# Designing a nanobody against a Kribbella FR47-like protein

A phenylalanine set between two glycines in a loop was the most distinctive residue of this site on the FR47-like protein from Kribbella. Beside it ran a strand carrying an arginine, an alanine, a tryptophan and a tyrosine. All structures and effects described here were computed by structure prediction, and nobody measured binding.

Target sequence: MIVWAAHGFGPGIRAWYEGDAVAVASPDVSKHDRLAVIGPVDDAVRLTADVLAEVGPSYRPFGDEALIRELAERVPGLGFSAAFGWMDSDTLPDLTTTAAWLDDESGLEELLAAASPSSYAWPGHPGVRRWAAVTGEHGELLSIAADAWSAPEVGFLAGVATHPVARGKGLSRQVCGFVTAELVKRHGRVGLMVNGDNTPAIKVYERLGYTYRRVAAASVRSWSPGGLHGERRA

Starting nanobody: EVQLVESGGGLVQPGGSLTLSCAASGFTISNVLAAWYRQAPGKKRELVAGVVNKLLISYMDSVKGRFTISRDNAKNSVYLQMNSLRAEDTAVYYCAAQNRRSYDFDYWGQGTLVTVSS

Predicted starting complex, target first:
């Protein structure tokens, strides 16, 4: 997760450590300015407070759920936003698939609107590089997934959607397996974010070799110039 | 005065090795991302390697397995061990560090020339 956030230390990436805690600020990655945090709680609390004062309130701390709950409680002005899943894999899936990369992105927005309207990945959005699909006999989009926000060391799978009439036929496993294989070959590892209550998707990813971790995000609830040190909000 | 000073560049044959050193003075290089960049003539400056701590290090693809970045906080220094050098590694190599206090300031060295030629 933090290696994905570091994005090969590309433009705009900043990183800090204090003791055994590490923080990485990643602008505009998967729809948010994100602040990945790892390490012991006491070090991470001090580090997160200092870094948010530097980078500003648009940055969302994210990491292991237990850590983020402590940050939300102990960093003034920070509030807990959501728990979710991070899944990753370095395994090439062994499956037969009819999925392929799309040349023509027509119909993607309609499928996403019908099947996954809360998707962070949409055609034409920054960082969404390409789409794969399983198509029907007449070229209709049945199941889709994106290569989006891939870092040099960790690819990222997003935008998974299956047309309602095509569900229950294993098509999401086919398209996700295709993208997973392509991203593992290119980057050595692939990650994704998934809602913790999306049991069907989590099972598909587990069958493809992904492992699940509980993670969370926090966000700044109130902010003023000078950061989150409490004096300005108390 | 705040400085990053690179040393260790020079002429080397293909397959050879060099160690680049970067010494910081006037500020502490610890606790932030430090990096080596390079720029070949007529090309854009590119990130070669970056280090935060032992848990977070990144390399450009073409140098993985050949180059090793490290830091020595006691000496306020960053190093780049370059092995199995190739002609395409010829460039001016720059040390860079983020400012610990503010993102408004980034520090860069003047560069050290590495020439890989038979």
């Amino acid at each position: 997760m933090i290696v994905w956030a570091a994005h090969g230390f590309g433009p705009g990436i900043r990183a800090w450590y204090e003791g055994d805690a590490v923080a990485v600020a990643s602008p505009d990655v998967s729809k948010h300015d994100r602040l990945a945090v790892i390490g012991p709680v006491d070090d991470a609390v001090r580090l997160t407070a200092d870094v948010l004062a530097e980078v500003g309130p648009s940055y969302r701390p994210f990491g292991d759920e237990a850590l983020i709950r402590e940050l939300a409680e102990r960093v003034p002005g920070l509030g807990f936003s959501a728990a979710f899943g991070w899944m990753d894999s370095d395994t090439l899936p062994d499956l037969t698939t009819t999925a392929a990369w799309l040349d023509d992105e027509s119909g993607l927005e309609e499928l996403l609107a019908a099947a996954s309207p809360s998707s962070y990945a949409w055609p034409g959005h920054p960082g969404v590089r390409r789409w794969a699909a399983v198509t029907g006999e007449h070229g209709e989009l049945l199941s889709i997934a994106a290569d989006a926000w891939s870092a040099p060391e960790v690819g990222f799978l997003a935008g998974v959607a299956t047309h309602p009439v095509a569900r229950g036929k294993g098509l999401s496993r086919q398209v996700c397996g295709f993208v997973t294989a392509e991203l593992v070959k290119r980057h050595g590892r692939v990650g994704l974010m998934v809602n913790g209550d999306n049991t069907p998707a989590i099972k598909v990813y587990e069958r493809l070799g992904y492992t699940y971790r509980r993670v969370a995000a926090a966000s700044v609830r109130s902010w003023s110039p000078g950061g989150l040190h409490g004096e300005r909000r108390a | 005065e705040v400085q990053l000073v690179e040393s260790g560049g020079g002429l080397v044959q293909p397959g050879g090795s060099l160690t680049l050193s970067c010494a910081a003075s006037g500020f502490t290089i610890s606790n932030v991302l430090a990096a080596w960049y390079r720029q070949a003539p007529g090309k854009k400056r590119e990130l070669v390697a970056g280090v935060v701590n032992k848990l977070l290090i990144s390399y450009m693809d073409s140098v993985k397995g050949r180059f090793t970045i490290s830091r020595d906080n006691a000496k306020n220094s960053v190093y780049l061990q370059m092995n199995s050098l190739r002609a395409e590694d010829t460039a001016v190599y720059y040390c860079a560090a983020q400012n610990r206090r503010s993102y408004d300031f980034d520090y860069w060295g003047q560069g050290t020339l590495v020439t890989v030629s038979s």

Numbering is sequential along each chain rather than by an antibody scheme. In the starting model, binder Leu33, Leu47, Val52, Leu56 and Ser58 surrounded target Phe9, while binder Asn31 and Leu33 made backbone-to-backbone hydrogen bonds with target Tyr17 and Ala15, respectively. Each candidate was built from and compared with the template, meaning the best design so far.

## The Phe9 loop and its surroundings

Val32Tyr/Ser58Pro/Tyr103Trp was predicted to be strongly deleterious. In the template, binder Val32 in CDR1 grazed the target strand, Ser58 in CDR2 hydrogen-bonded to target Glu153, and Tyr103 in CDR3 rested against target Arg14. The candidate could not be placed reliably. Proline lacks serine's hydroxyl and restricts the backbone, but either enlarged side chain could also have been responsible.

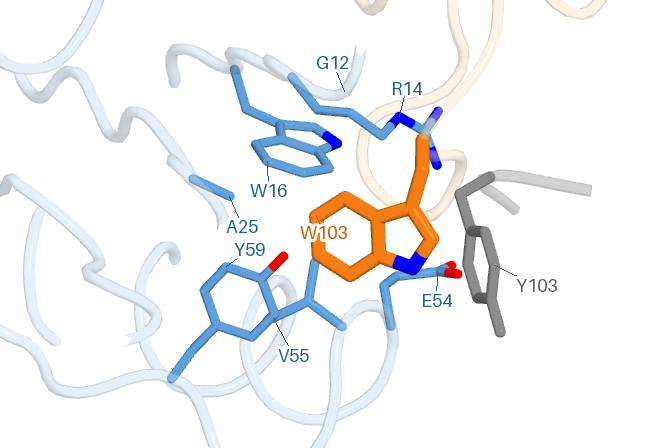
Tyr103Trp laid onto the earlier pose near target Arg14, Trp16 and Glu54, with the old side chain gray, the new one orange and target residues blue. Dashes in these pictures mark polar contacts in a single prediction; some don't hold up in repeat predictions, and the text doesn't count them.

Ser58His gave higher predicted affinity and became the template. Histidine kept serine's contact with target Phe9 and its hydrogen bond to Glu153, and also reached target Gly8 and Pro152. The ring probably suited this spot because it could cover more of both loops while still offering a polar group to the glutamate.

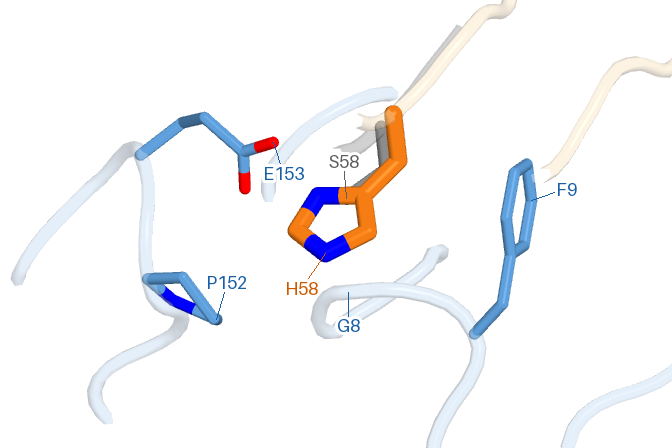
Ser58His with target Gly8, Phe9, Pro152 and Glu153.

## CDR1 along the target strand

Asn31Gly was predicted to be beneficial and was carried forward. The asparagine side chain's hydrogen bond to the backbone of target Tyr17 disappeared, but the bonds from the binder's main chain survived. In CDR2, Asn53 gained a hydrogen bond to the backbone of target Gly19, Lys54 formed a salt bridge with target Asp20, and Leu55 traded target Val22 for Asp20. CDR3 gave up contacts with target Ile13 and Arg14. Removing the side chain may have let the binder settle toward the Asp20 turn.

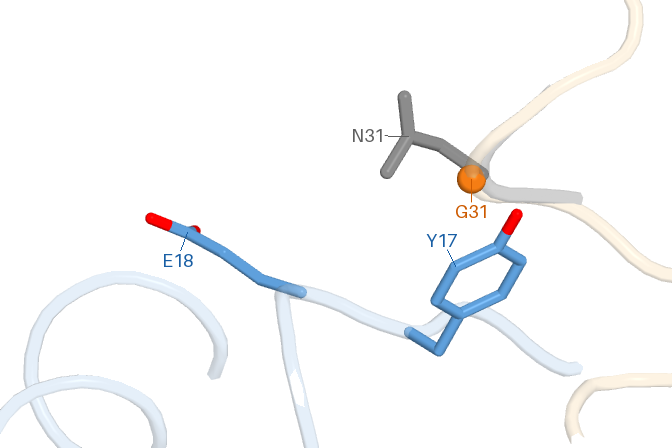
Asn31Gly beside target Tyr17 and Glu18.

With Gly31Arg/Leu33Thr, predicted affinity was far lower, and no dependable binding mode emerged. Both binder positions had paired with the target strand through their backbones, and Leu33 had also leaned on target Phe9. Arginine may have crowded the strand, or the shorter, more polar threonine may have covered the ring poorly.

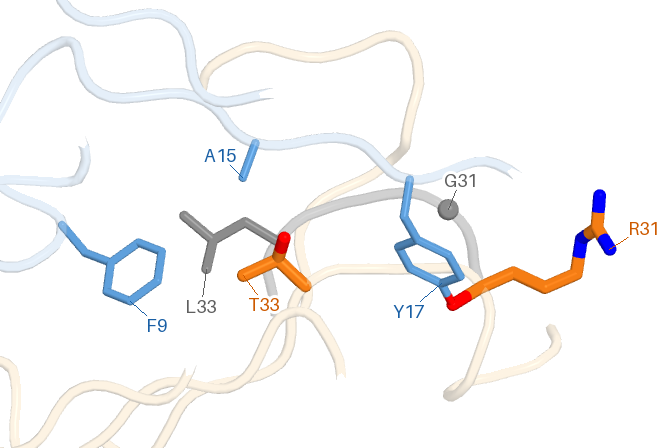
Gly31Arg/Leu33Thr with target Phe9, Ala15 and Tyr17.

Gly31Ile/Val32Trp/Gly50Lys came out as strongly deleterious in the prediction, leaving the complex uncertain. All three mutations added bulk, two along the target strand and one in CDR2, where Gly50 had just brushed target Phe9. Crowding was plausible, as was the cost of a charge beside that ring, but no single mutation could be blamed.

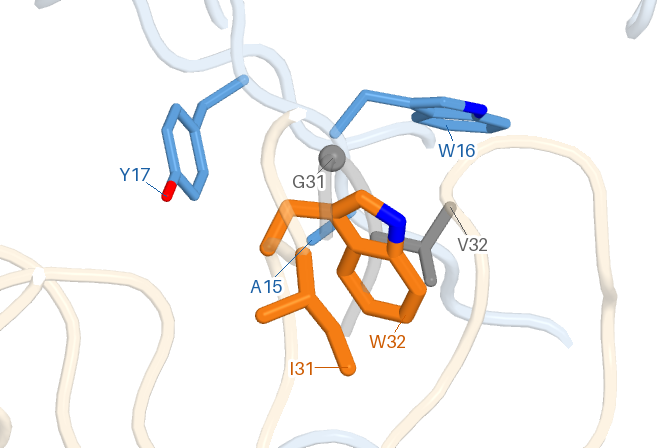
Gly31Ile/Val32Trp alongside target Ala15, Trp16 and Tyr17.

## CDR3 near Arg14, and the rim of Phe9

Asn99Gly/Tyr103Gly raised predicted affinity, and both CDR3 mutations joined the template. Binder position 99 had no consistent target contact before or after. Tyr103 by then only skimmed target Arg14 and Glu54, and glycine retained a faint contact with Arg14. The contacts did not explain the gain.

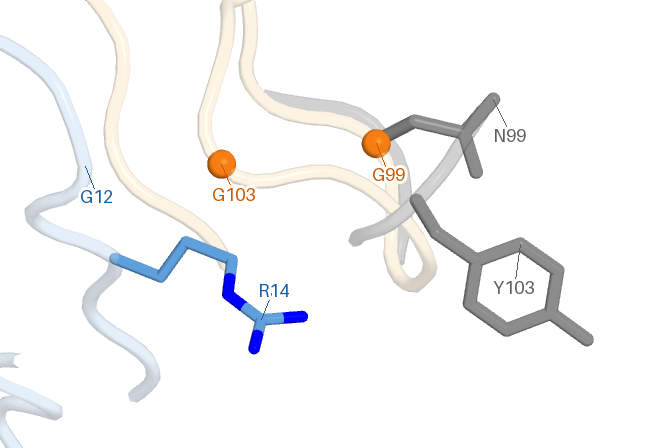
Asn99Gly/Tyr103Gly near target Gly12 and Arg14, with the old binder laid onto the new pose.

For Gly31Phe/Gly50Met/His58Lys, predicted affinity was much lower. The mutations replaced the glycine paired with target Tyr17, the glycine beside target Phe9 and the histidine bonded to target Glu153. Lysine could in principle pair with that glutamate, but no trustworthy pose was available to show it. Every candidate that enlarged Gly31 had fared badly, though always with other mutations present.

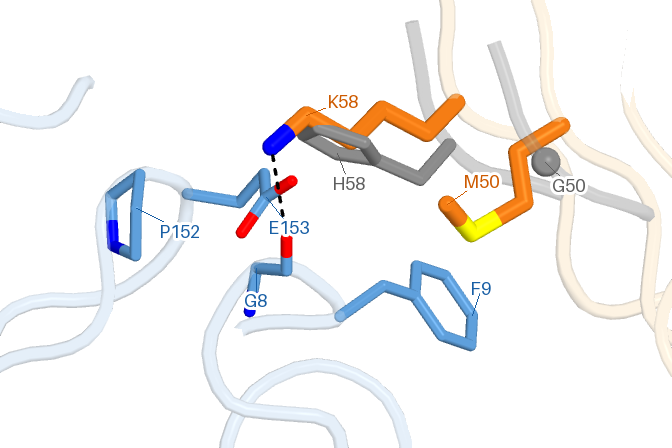
Gly50Met/His58Lys with target Gly8, Phe9, Pro152 and Glu153.

Leu33Val/Ser102Glu was predicted to be highly deleterious. Valine still touched target Phe9, but leucine's backbone hydrogen bond to target Ala15 was gone, as was the bond from binder Asn53 to target Gly19. In CDR3, glutamate only grazed target Arg14, as serine had, and formed no salt bridge. This suggested disturbed strand pairing at position 33, although that mutation was not tested alone.

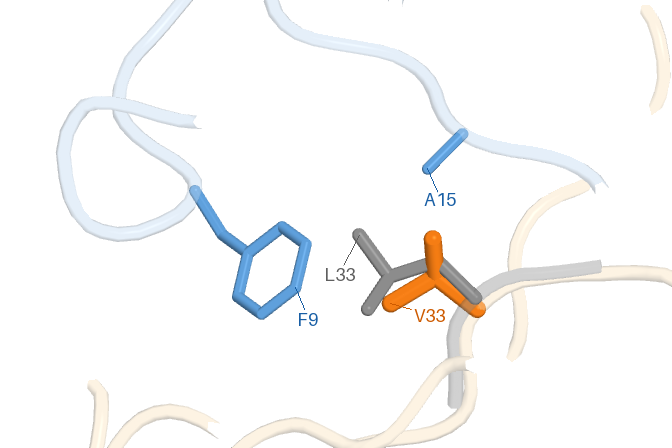
Leu33Val beside target Phe9 and Ala15.

## Trp16 and the backbone around Gly12

Val32Trp on its own lowered predicted affinity. Where valine had lightly touched the strand, tryptophan lay against target Trp16, and binder Gln98 regained a hydrogen bond to the backbone of target Ile13. These added contacts did not account for the decline, though the large ring may have strained CDR1.

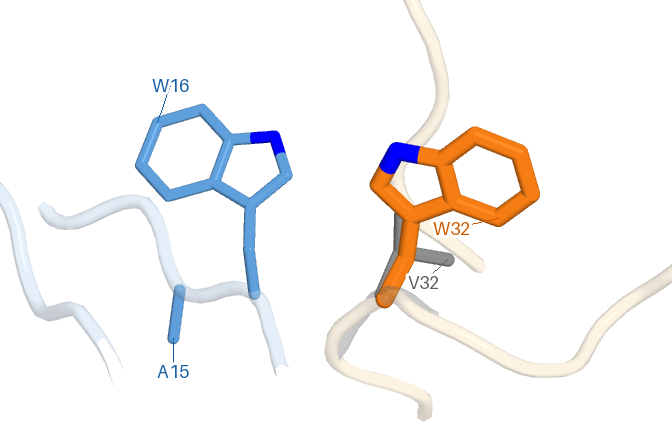
Val32Trp with target Ala15 and Trp16.

Ser30Arg/Val32Ile/Asp104Thr was predicted to be beneficial and became the template. Binder positions 30 and 32 remained at the margin of the interface. In CDR3, Asp104 had hardly reached target Gly12, whereas threonine hydrogen-bonded to the backbone of target Gly10, Gly12 and Ile13 and nestled against Ile13. Binder Leu33, Val52 and Gln98 also gained packing on the strand. A hydroxyl can both donate and accept hydrogen bonds, while a charged aspartate only accepts, so threonine was a plausible contributor, though it was not isolated.

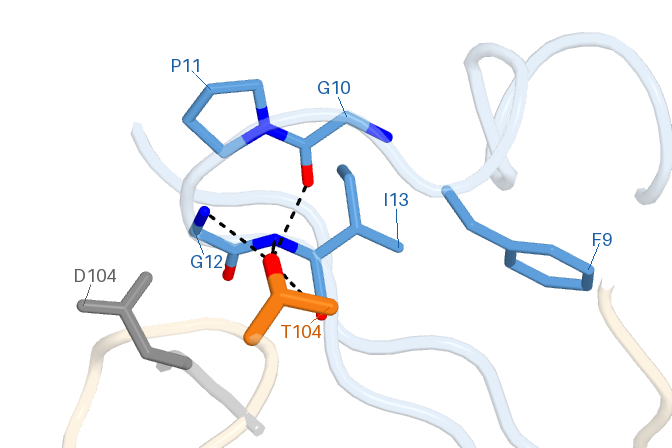
Asp104Thr beside the target loop from Phe9 to Ile13.

Predicted affinity was lower with Gly99Ser. Glycine had brushed target Arg14 and Glu54, while serine found no lasting partner. Binder Gln98 lost its packing against target Ala15 and Trp16, and binder Thr104 lost its bond to target Gly10, although contacts with target Ile13 and Ile38 were gained. Glycine may have permitted a CDR3 shape that positioned its neighbors better.

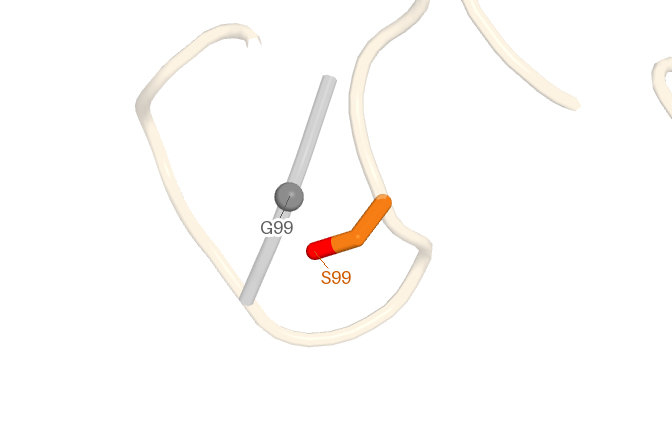
Gly99Ser, with no target residue close enough to be drawn.

## CDR2 and CDR1 around Trp16 and Tyr17

Val51Phe sharply lowered predicted affinity. This CDR2 valine had only a glancing contact with target Phe9, and phenylalanine had no stable one. Binder Leu33 lost its packing against target Ala15, as did binder Gln98 against target Trp16. The ring probably disturbed the nanobody's own packing beneath the binding surface.

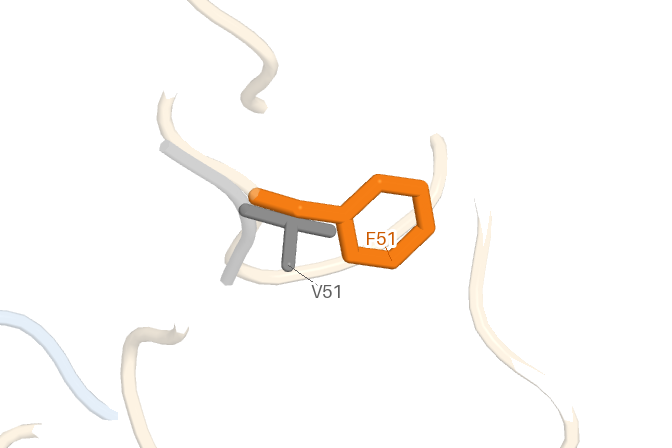
Val51Phe, with no target residue within drawing distance.

Asn53Tyr/Leu56Ala was predicted to be severely deleterious, and its placement on the target was unreliable. Binder Asn53 had rested on target Tyr17 and bonded to the Gly19 backbone, while binder Leu56 had filled a hydrophobic patch of target Val3, Ala6, Phe9 and Val22. Alanine would probably leave that patch underfilled, and tyrosine might not fit the turn.

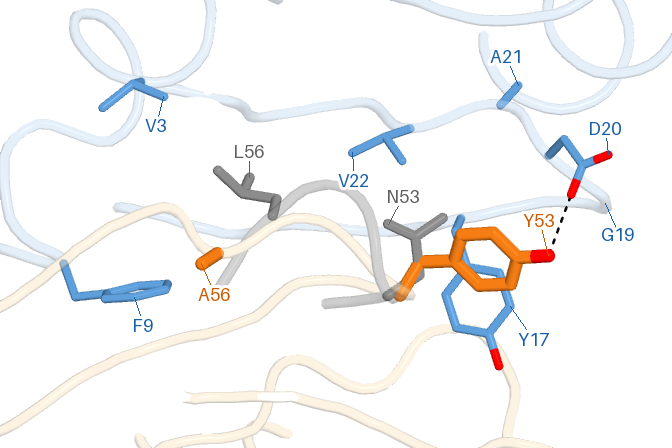
Asn53Tyr/Leu56Ala with target Val3, Phe9, Tyr17, Gly19 and Val22.

Ile32Arg was predicted to be neutral, so the template kept isoleucine. Arginine replaced light strand contacts with packing against target Trp16 and a salt bridge to target Glu54. Meanwhile, binder Asn53 and Arg71 lost hydrogen bonds to target Gly19 and Tyr17, and binder Gln98 lost packing against target Ala15. Gains and losses appeared to cancel.

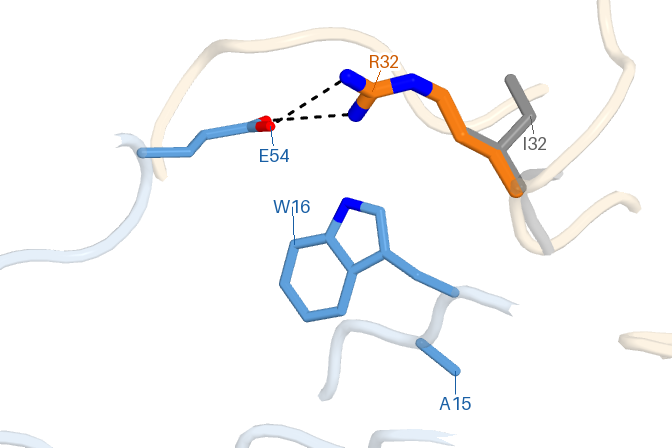
Ile32Arg with target Ala15, Trp16 and Glu54.

The reversion Arg30Ser left predicted affinity essentially unchanged and was not adopted. Either residue only skimmed target Tyr17, suggesting that the earlier triple mutation owed its benefit to Val32Ile, Asp104Thr or both.

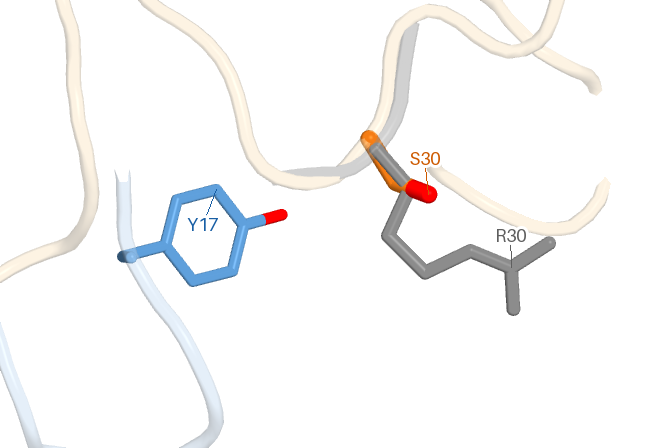
Arg30Ser near target Tyr17.

Val52Phe gave far lower predicted affinity. Valine had fitted among target Phe9, Ala15, Trp16 and Tyr17. Phenylalanine reached target Val22 but left Phe9, and the binder shifted. Despite new packing by binder Leu55 and His58, both Gly31 and Leu33 lost their backbone pairing with the strand. The larger ring seemed to act as a wedge.

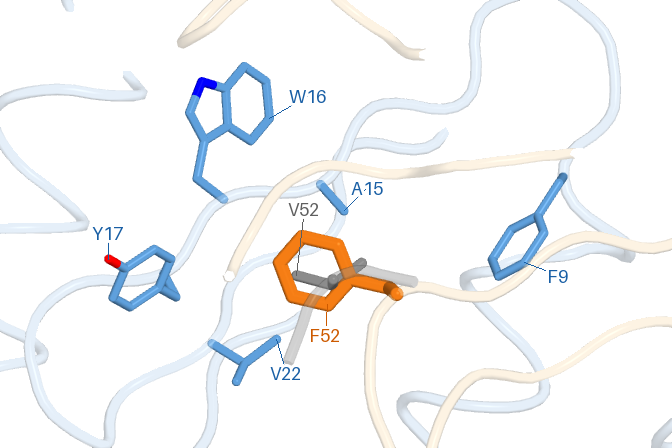
Val52Phe among target Phe9, Ala15, Trp16, Tyr17 and Val22.

## The whole interface

The best design carried Ser30Arg/Asn31Gly/Val32Ile/Ser58His/Asn99Gly/Tyr103Gly/Asp104Thr. Its predicted affinity was far higher than that of the starting nanobody, and its interface was modelled with confidence.

Final sequence: EVQLVESGGGLVQPGGSLTLSCAASGFTIRGILAAWYRQAPGKKRELVAGVVNKLLIHYMDSVKGRFTISRDNAKNSVYLQMNSLRAEDTAVYYCAAQGRRSGTFDYWGQGTLVTVSS

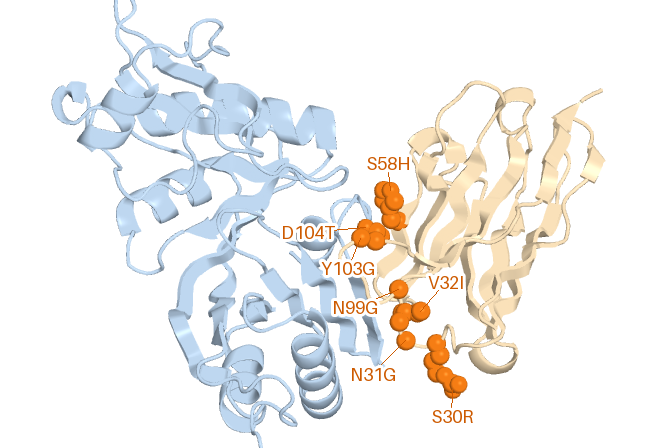
The final complex, with the target pale blue, the binder pale orange and side chains that differ from the start as orange spheres.

The predictions favored a binder that paired its backbone with target Ala15 and Tyr17 while enclosing target Phe9. On the binder, that meant glycine at 31, leucine at 33 and 56, a compact valine at 52, and histidine at 58 reaching target Glu153. Polar contacts bordered this core: binder Asn53 and Lys54 met target Gly19 and Asp20, and framework Arg71 and Asn73 bonded to target Tyr17. In CDR3, the favored design had Gln98 on the strand, glycines at 99 and 103, and threonine at 104 against the target loop's backbone.

The predictions disfavored aromatic bulk at binder positions 32, 51 and 52, serine in place of Gly99, and combinations that enlarged Gly31 or Gly50 or shortened Leu33 or Leu56. Above all, they favored preserving the backbone pairing over adding contacts at its expense.